Edits to an antibody Fv against CutA

The target is the divalent-cation tolerance protein CutA from Planctomycetia, or possibly one domain of it.

Target sequence, whose residues carry no prefix below: MKISRITFTIDNLEKGEKIASELLERRWIACVQVCAPIQSVYRWKGKMEHSKEWKFDLKTTLEGTPSVVQFIRENHSYEVPEILTEETISANPEFSQWILEECSGL

Starting Fv, with its heavy (H:) and light (L:) chains each numbered sequentially: VH: QVHLQQSGAELLRPGTSVKMSCKASGYISKRSRVGWTKQRPGHGLEWIGDINLSSGITNYNEKFKGKATLTADKSSSTAYMQFSSLTSEDSAIYYCARTDFDIVDDDLDYYWGQGTSVTVSS VL: DIILTQDELSNPVTSGESVSISCRSSKSLKSLWLKERLNWFLQRPGQSPQLLIYLVSNRASGVSDRFSGSGSGTDFTLEISRVKAEDVGVYYCQQYRGMKATFGGGTKLEIK

Here is the predicted structure of the unmutated complex.
């Protein structure tokens, strides 16, 4: 059973938490891990930029992934947010089954 | 400003069906939903379900699954509710209400239509 | 399903008085990172409902500051100060946790 891992970054912890919490309440994701603050470094409009961000790690189904990504885009504060998706195969089939059962809102 | 216009009153016989409309004016976002609420004479408000006007995704009160069918026409910004197998207990005013909820900024707009009166009689 | 219970007011209210309307939820409305999703509506006689308060305590646009909401978890209160004739009607609480809503049974406010 394949599952989807979705990550996004944001410079406001509270906003990221609200996005993740709504997805949980809707049962569009099974869980989230909120990673400790990170230093983001990137080039933007010809300059090297530095910012403090949080990384949110979401688990959902393949089928639910487009809806989750769209929701993050609609509610993110950035014009061009980092949102990445990864299709993965869990080495623990009970975990994959649990994700399927928890993602009942789609 | 946002304005909701509901279809006119209906007088129907038991066993038939009815389809009501709710037309929303103003800007429609991807967050915009139309909810439906039943109010029988002398009774309170009972939530039936809602629909997202852009995606067509529905949510139903379990009591009304199989009884109510919610649809939307995105091009006309109109939501519809169809009730099947009408009985006298379906005689009520049916309100639509548009909601726009910004979950990040904690901002809610909530507007009600004027109601559609449905009377089911033999 | 989340059931909301509202008590009846025992007596009509004197104009200019303050009144408290209660709403109790069968399940906690607390969320880890989201405000509790509890609204208050007023339905005046012969009219559609009108939003008064959202997210427990936020007044909707154009609503008098005589209305205030409070509460947490399972217990919520709408306060109406200096009650006026225009406040007559039925007050409903509503929860909308997740994607499903329910209404309380309503509390009728009458002025003697």
């Amino acid at each position: 059973m394949k599952i989807s891992r979705i990550t996004f970054t944001i410079d406001n912890l509270e906003k990221g938490e609200k996005i993740a919490s709504e997805l949980l309440e809707r049962r569009w994701i099974a869980c989230v891990q909120v990673c400790a603050p990170i230093q983001s470094v990137y080039r933007w409009k010809g300059k090297m930029e530095h910012s403090k961000e949080w990384k949110f790690d979401l688990k959902t189904t393949l089928e639910g992934t487009p809806s989750v990504v769209q929701f993050i885009r609609e509610n993110h504060s950035y014009e061009v947010p980092e949102i990445l998706t990864e299709e993965t195969i869990s080495a623990n089939p009970e975990f994959s089954q649990w994700i399927l059962e928890e993602c009942s809102g789609l | 400003q946002v304005h909701l216009q509901q279809s006119g009153a209906e007088l129907l016989r038991p066993g038939t069906s009815v389809k009501m409309s709710c037309k929303a004016s103003g800007y429609i976002s991807k967050r915009s939903r139309v909810g439906w609420t039943k109010q029988r004479p002398g009774h309170g408000l009972e939530w039936i379900g809602d629909i997202n006007l852009s995606s067509g995704i529905t949510n139903y009160n379990e009591k009304f699954k199989g009884k109510a069918t919610l649809t939307a026409d995105k091009s006309s910004s109109t939501a519809y509710m169809q009730f099947s197998s009408l009985t006298s207990e379906d005689s009520a005013i049916y309100y639509c209400a548009r909601t726009d909820f910004d979950i990040v900024d904690d901002d809610l707009d909530y507007y009600w239509g004027q109601g559609t009166s449905v009377t089911v009689s033999s | 399903d989340i059931i909301l219970t509202q008590d009846e007011l025992s007596n009509p209210v004197t104009s200019g008085e303050s009144v408290s309307i209660s709403c109790r939820s069968s399940k906690s409305l607390k969320s880890l990172w989201l405000k509790e999703r509890l609204n208050w509506f007023l339905q005046r006689p012969g009219q559609s409902p009108q939003l008064l308060i959202y997210l427990v305590s936020n007044r909707a646009s154009g609503v008098s500051d005589r209305f205030s909401g409070s509460g947490s978890g399972t217990d919520f209160t709408l306060e109406i100060s200096r009650v006026k004739a225009e406040d007559v009607g039925v007050y409903y609480c509503q929860q909308y946790r997740g994607m499903k809503a329910t209404f309380g049974g309503g509390t009728k406010l009458e002025i003697k």

All the structures and binding effects described here are computed, and none has been measured.

Round 1. H:I103E with H:V104Y, both in CDR-H3, appears in the prediction to impair binding severely, so the starting design remains the reference. There, H:I103 lies against target K18, E22 and F71, while H:V104 rests on K15 and hydrogen-bonds to K18 through its backbone. The variant cannot be placed on the target with any confidence. A glutamate would bring negative charge up against E22 and an aromatic ring, and a tyrosine needs much more room than a valine, so either could be responsible.

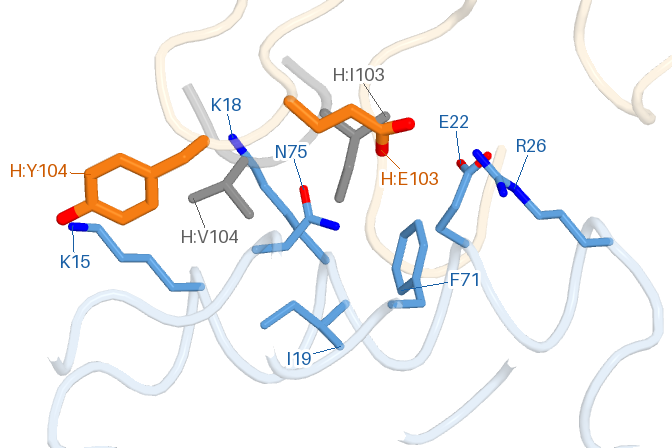
H:I103E and H:V104Y laid onto the earlier design's pose near target K15, K18, E22 and F71, with old side chains gray, new ones orange and target residues blue. Throughout, dashed lines are the polar contacts of just the one model drawn; the description keeps to bonds found in a majority of the models.

Round 2. For L:S31A with L:W33F, in CDR-L1, the prediction is an improvement on the reference. L:S31 had hydrogen-bonded to target S21; the alanine gives that up and sits against E25, while the backbone of L:L32 now bonds to S21. The phenylalanine covers E17 and S21 as the tryptophan did. Perhaps the smaller side chains let the loop settle more comfortably on this helix, though we cannot divide the credit. Both edits are carried into the new reference.

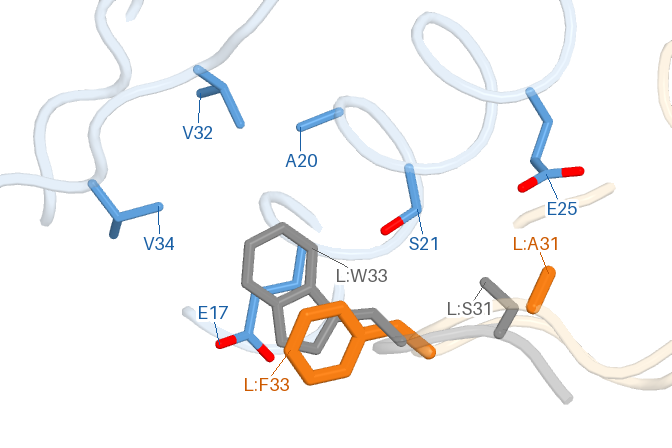
L:W33F and L:S31A, with target E17, S21 and E25.

Round 3. With H:I103R and L:L34Q, predicted affinity falls sharply, and neither edit is kept. In the reference, H:I103 touches target E22, F71 and N75, bridging two helices, and L:L34 lies on K18 and S21. The variant has no reliable pose. These surfaces look polar, but the stems of lysine and glutamate offer hydrocarbon to lean on, and replacing both aliphatic residues with polar ones probably forfeits that packing.

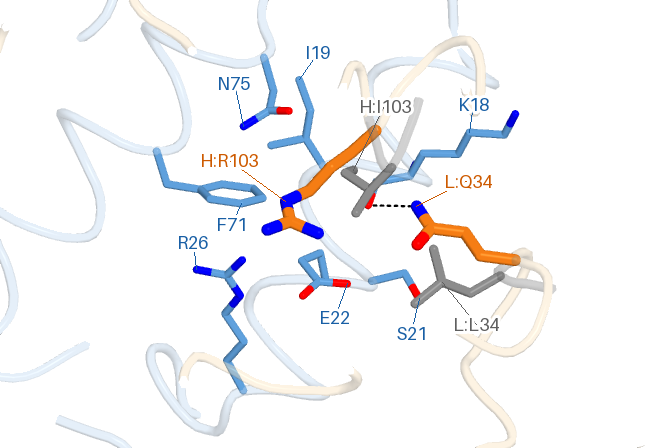
H:I103R and L:L34Q, with target K18, S21, E22, F71 and N75.

Round 4. L:F33D on its own appears to weaken modelled binding greatly and is discarded. The ring that covered target E17 and S21 is gone, and no dependable pose remains. A likely reason is that aspartate both removes the packing surface and puts a carboxylate next to that of E17.

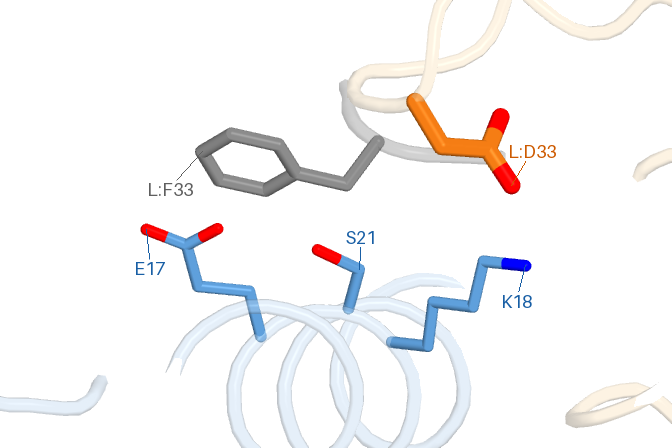
L:F33D laid onto the earlier design's pose, with target E17, K18 and S21.

Round 5. For L:L34S with L:M99S, the prediction is a large step back from the reference, which stands. L:L34 had rested on target K18 and S21, and L:M99, in CDR-L3, on R26. With serines at both, the docking becomes uncertain. Lost nonpolar contact is a plausible cause, but the pair does not tell us which site matters.

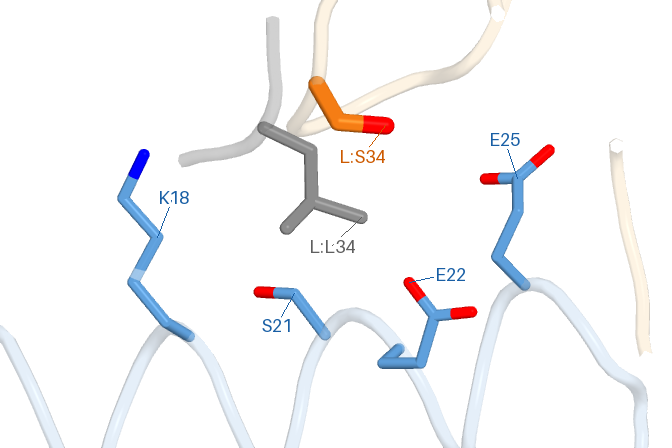
L:L34S, with target K18, S21, E22 and E25.

Round 6. If L:A31P and L:F33L are made together, affinity is expected to drop steeply, and the reference is unchanged. The alanine had touched target E25 and the phenylalanine E17 and S21; the variant finds no convincing placement. Proline restricts the backbone right beside the bond from L:L32 to S21, and leucine lacks the flat face of a ring. Either might unsettle CDR-L1.

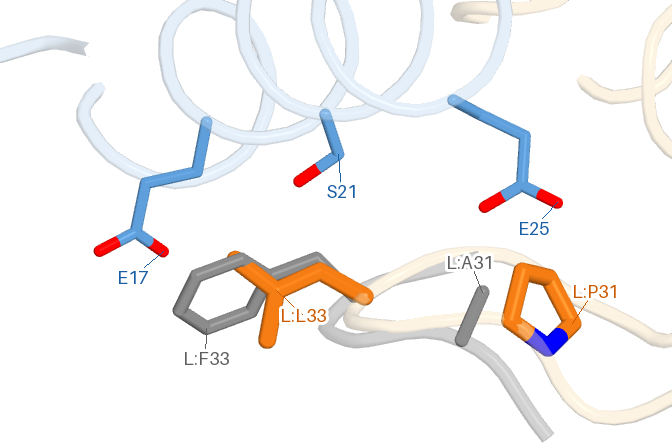
L:F33L and L:A31P, with target E17, S21 and E25.

Round 7. L:F33L with L:G98D appears to impair predicted binding badly and is set aside. The leucine only grazes target E17, K18 and S21. In CDR-L3, the glycine had skimmed E25 and R26, and the aspartate merely brushes E25, a like charge, without pairing with R26. The L:L32 backbone gains a bond to E25 and L:L34 reaches E22, which suggests that CDR-L1 shifts without making up for the ring.

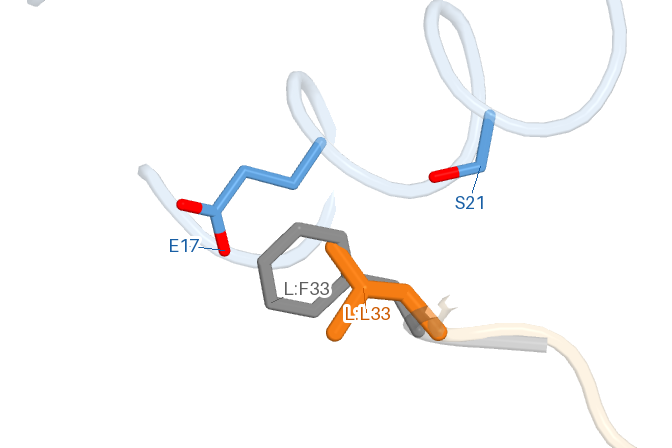
L:F33L, with target E17 and S21.

Round 8. For H:K30R and H:R31Y in CDR-H1, together with L:F33K, the prediction is a regression, so the reference holds. H:R30 keeps the lysine's packing on target E74 and adds a hydrogen bond to its backbone. H:R31 had bonded to that backbone, whereas the tyrosine makes no lasting contact. L:K33 lies against E17 and forms a salt bridge with it but leaves S21. An exposed salt bridge often gains little after shedding water, though the heavy-chain edits may share the blame.

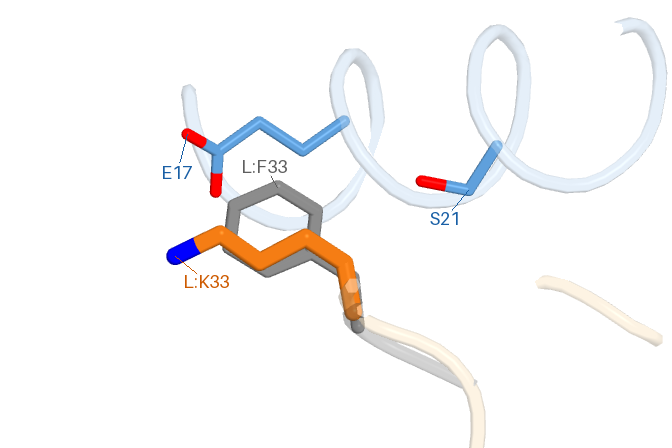
L:F33K, with target E17 and S21.

Round 9. With L:F33L alone, predicted affinity decreases greatly, and the phenylalanine stays. The leucine touches target S21 but no longer E17, and L:L34 picks up E22. This edit is thus damaging enough to account for rounds 6 and 7, although it does not clear its partners there. Hydrophobicity alone seems insufficient at this position.

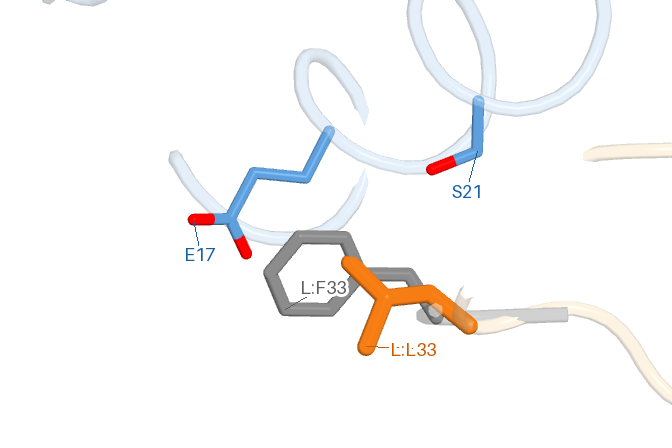
L:F33L, with target E17 and S21.

Round 10. L:F33S appears to impair binding in the model and is not retained. The serine scarcely reaches target E17, K18 or S21. L:L32 loses its backbone bond to S21 and instead leans on S21 and target L24, while L:L34 again meets E22. The ring may therefore help hold the loop in register. Serine costs less than leucine did, which the contacts do not explain.

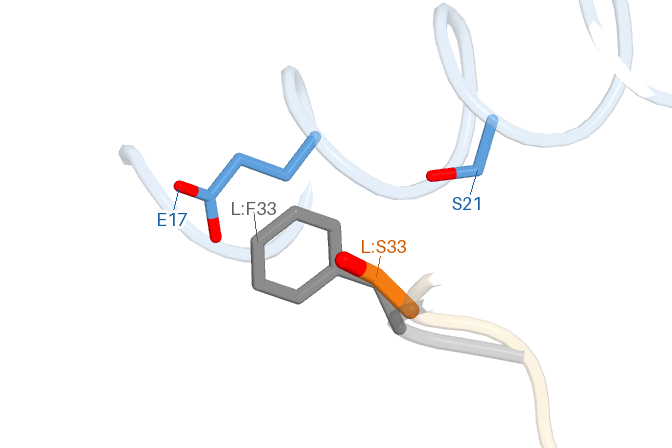
L:F33S, with target E17 and S21.

Round 11. For L:L32K, L:F33L and L:R37E, all in CDR-L1, the prediction is far below the reference, which remains in place. Before the edits, the L:L32 backbone bonds to target S21, L:F33 covers E17 and S21, and L:R37 forms a salt bridge with E22. Afterwards there is no trustworthy pose. Reversing the charge opposite E22 should be repulsive, but L:F33L is already costly alone, so the other edits cannot be judged separately.

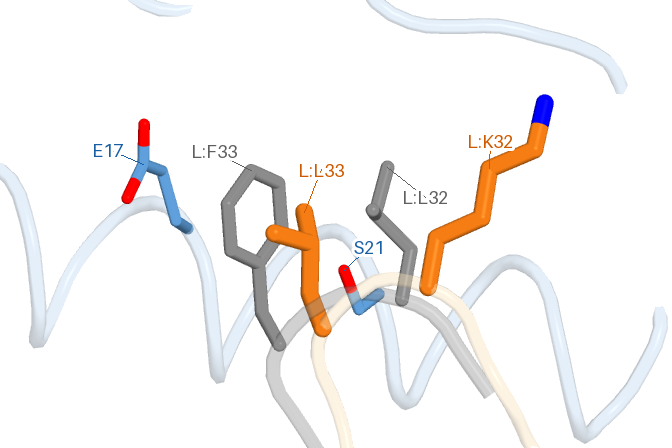
L:F33L and L:L32K laid onto the earlier design's pose, with target E17 and S21.

Round 12. With H:I57S, H:V104L and L:G98A, affinity is predicted to increase. H:L104 keeps the valine's contact with target K15 and backbone bond to K18, and extends to I19 and S77. L:A98 settles on R26, which the glycine had only skimmed. In CDR-H2, H:S57 gives up the isoleucine's packing on W28 and just brushes E74. Elsewhere, H:S55 gains a hydrogen bond to E74 and H:K30 one to the H76 backbone, while H:I103 leaves E22. The heavy chain seems to seat better around E74 to S77, though no edit is isolated. All three enter the new reference.

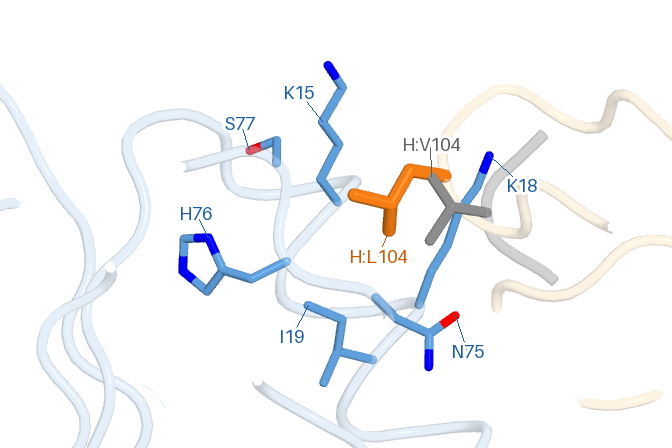
H:V104L, with target K15, K18, I19 and S77.

Round 13. H:L104V, L:F33W and L:A98G, each restoring a starting residue, appear to reduce predicted binding and are dropped. The valine loses target I19 and S77, the glycine loses R26 and only grazes E25, and the tryptophan covers E17 and S21 as the phenylalanine does. H:I103 returns to E22, and the bonds from H:K30 to H76 and H:S55 to E74 disappear. Since H:S57 is still present, it seems unable to secure those bonds by itself.

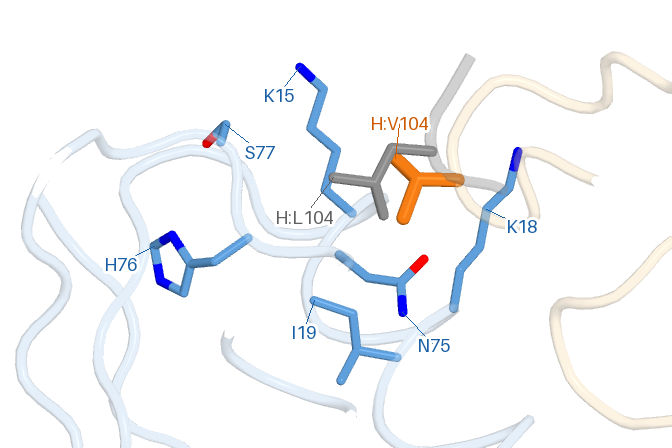
H:L104V, with target K15, K18, I19 and S77.

Round 14. For H:R31K, L:F33Y and L:R37W, the prediction is a major regression, and the reference stays. H:R31 by now only skims target E74, N75 and H76, as does the lysine. The tyrosine keeps E17 and S21 and adds K18, while the tryptophan lies on E22 but cannot replace the salt bridge. H:L104 gains K18 and L:L34 moves from S21 to E22, while L:A31 loses E25 and L:L32 its bond to S21. The lost charge pair and an apparently displaced CDR-L1 are the likeliest causes.

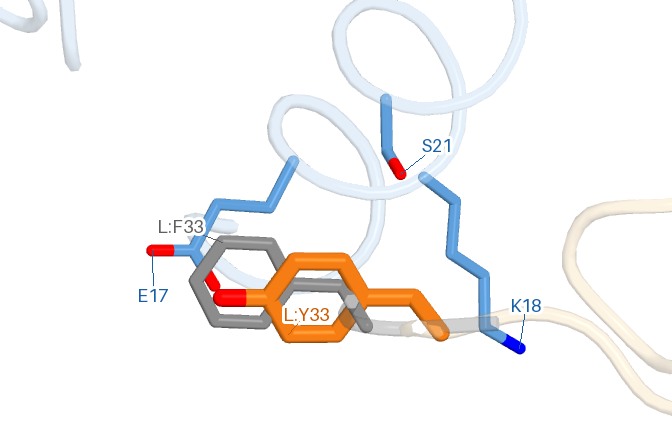
L:F33Y, with target E17, K18 and S21.

Round 15. If H:L104F, L:R97W and L:A98P are introduced, expected affinity falls a long way, and none is adopted. The phenylalanine keeps target K15, I19 and the backbone bond to K18, and now presses on K18, but loses S77. The tryptophan replaces a salt bridge to E25 with simple packing, and the proline touches R26 as the alanine did. H:I103 gains I19, L:L34 gains E22 and L:M99 gains W28, yet H:D106 loses its salt bridge to K18. The added packing probably fails to pay for the lost charge pairs.

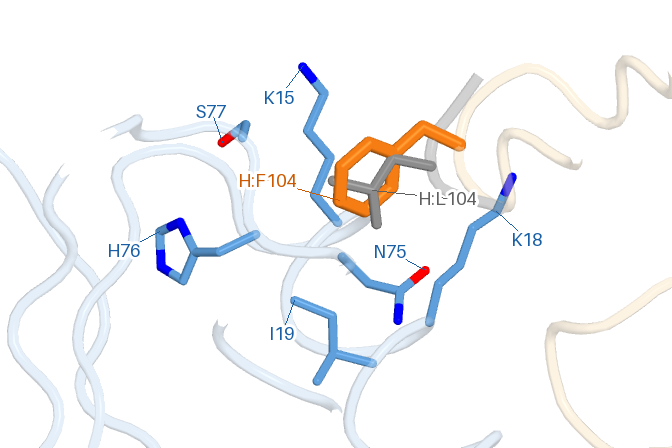
H:L104F, with target K15, K18, I19 and S77.

Round 16. L:M99G appears to improve predicted binding and becomes the reference. The methionine had lain on target R26, whereas the glycine hardly touches E22 or R26, so the contacts do not explain the gain. Glycine may relieve crowding or allow CDR-L3 a more favorable backbone shape. In hindsight, L:L34S looks the likelier culprit in round 5, although that round used serine at L:99 in an earlier design.

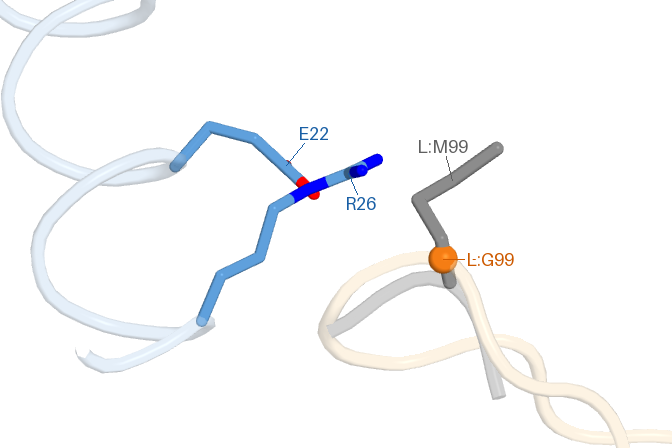
L:M99G, with target E22 and R26.

The round 16 design is the best overall, with a confidently modelled interface and predicted binding far better than at the start. It carries H:I57S, H:V104L, L:S31A, L:W33F, L:G98A and L:M99G.

Final sequence: VH: QVHLQQSGAELLRPGTSVKMSCKASGYISKRSRVGWTKQRPGHGLEWIGDINLSSGSTNYNEKFKGKATLTADKSSSTAYMQFSSLTSEDSAIYYCARTDFDILDDDLDYYWGQGTSVTVSS VL: DIILTQDELSNPVTSGESVSISCRSSKSLKALFLKERLNWFLQRPGQSPQLLIYLVSNRASGVSDRFSGSGSGTDFTLEISRVKAEDVGVYYCQQYRAGKATFGGGTKLEIK

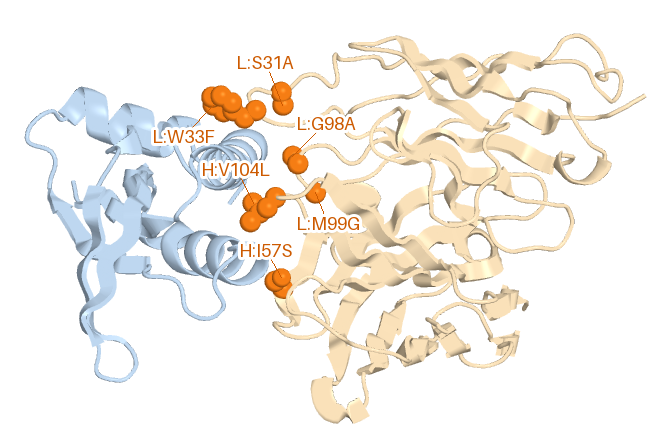
The whole final complex, with the target pale blue, the binder pale orange and side chains that differ from the start as orange spheres.

The predictions favor a binder that covers the target helix from K15 to R26 with well-fitted nonpolar side chains and complementary charges. The clearest preference is for phenylalanine at L:33, over E17 and S21; leucine, aspartate and serine each do worse there as single edits. Mostly from combined edits, the models also favor leucine at L:34 on K18 and S21, isoleucine at H:103 on F71 and N75, and leucine at H:104 reaching K15, I19, H76 and S77. Small residues suit the edge near E25 and R26: alanine at L:31 and L:98, and glycine at L:99.

In the final model, H:D105 and H:D106 pair with target K15 and K18, and L:R37, L:R97 and H:R33 with E22, E25 and E74. Around E74, small hydrogen-bonding side chains fit, namely H:S55 and H:S57, with H:N52 alongside and H:K30 bonding to the backbone of R73, H76 and Y78. Several of these were never varied, so their importance is inferred from the pose. The predictions argue against an acid facing E17 or E22, polar replacements at H:103 or L:34, aromatics in place of the salt-bridging arginines or at H:104, and changes that disturb the hold of the CDR-L1 backbone on S21.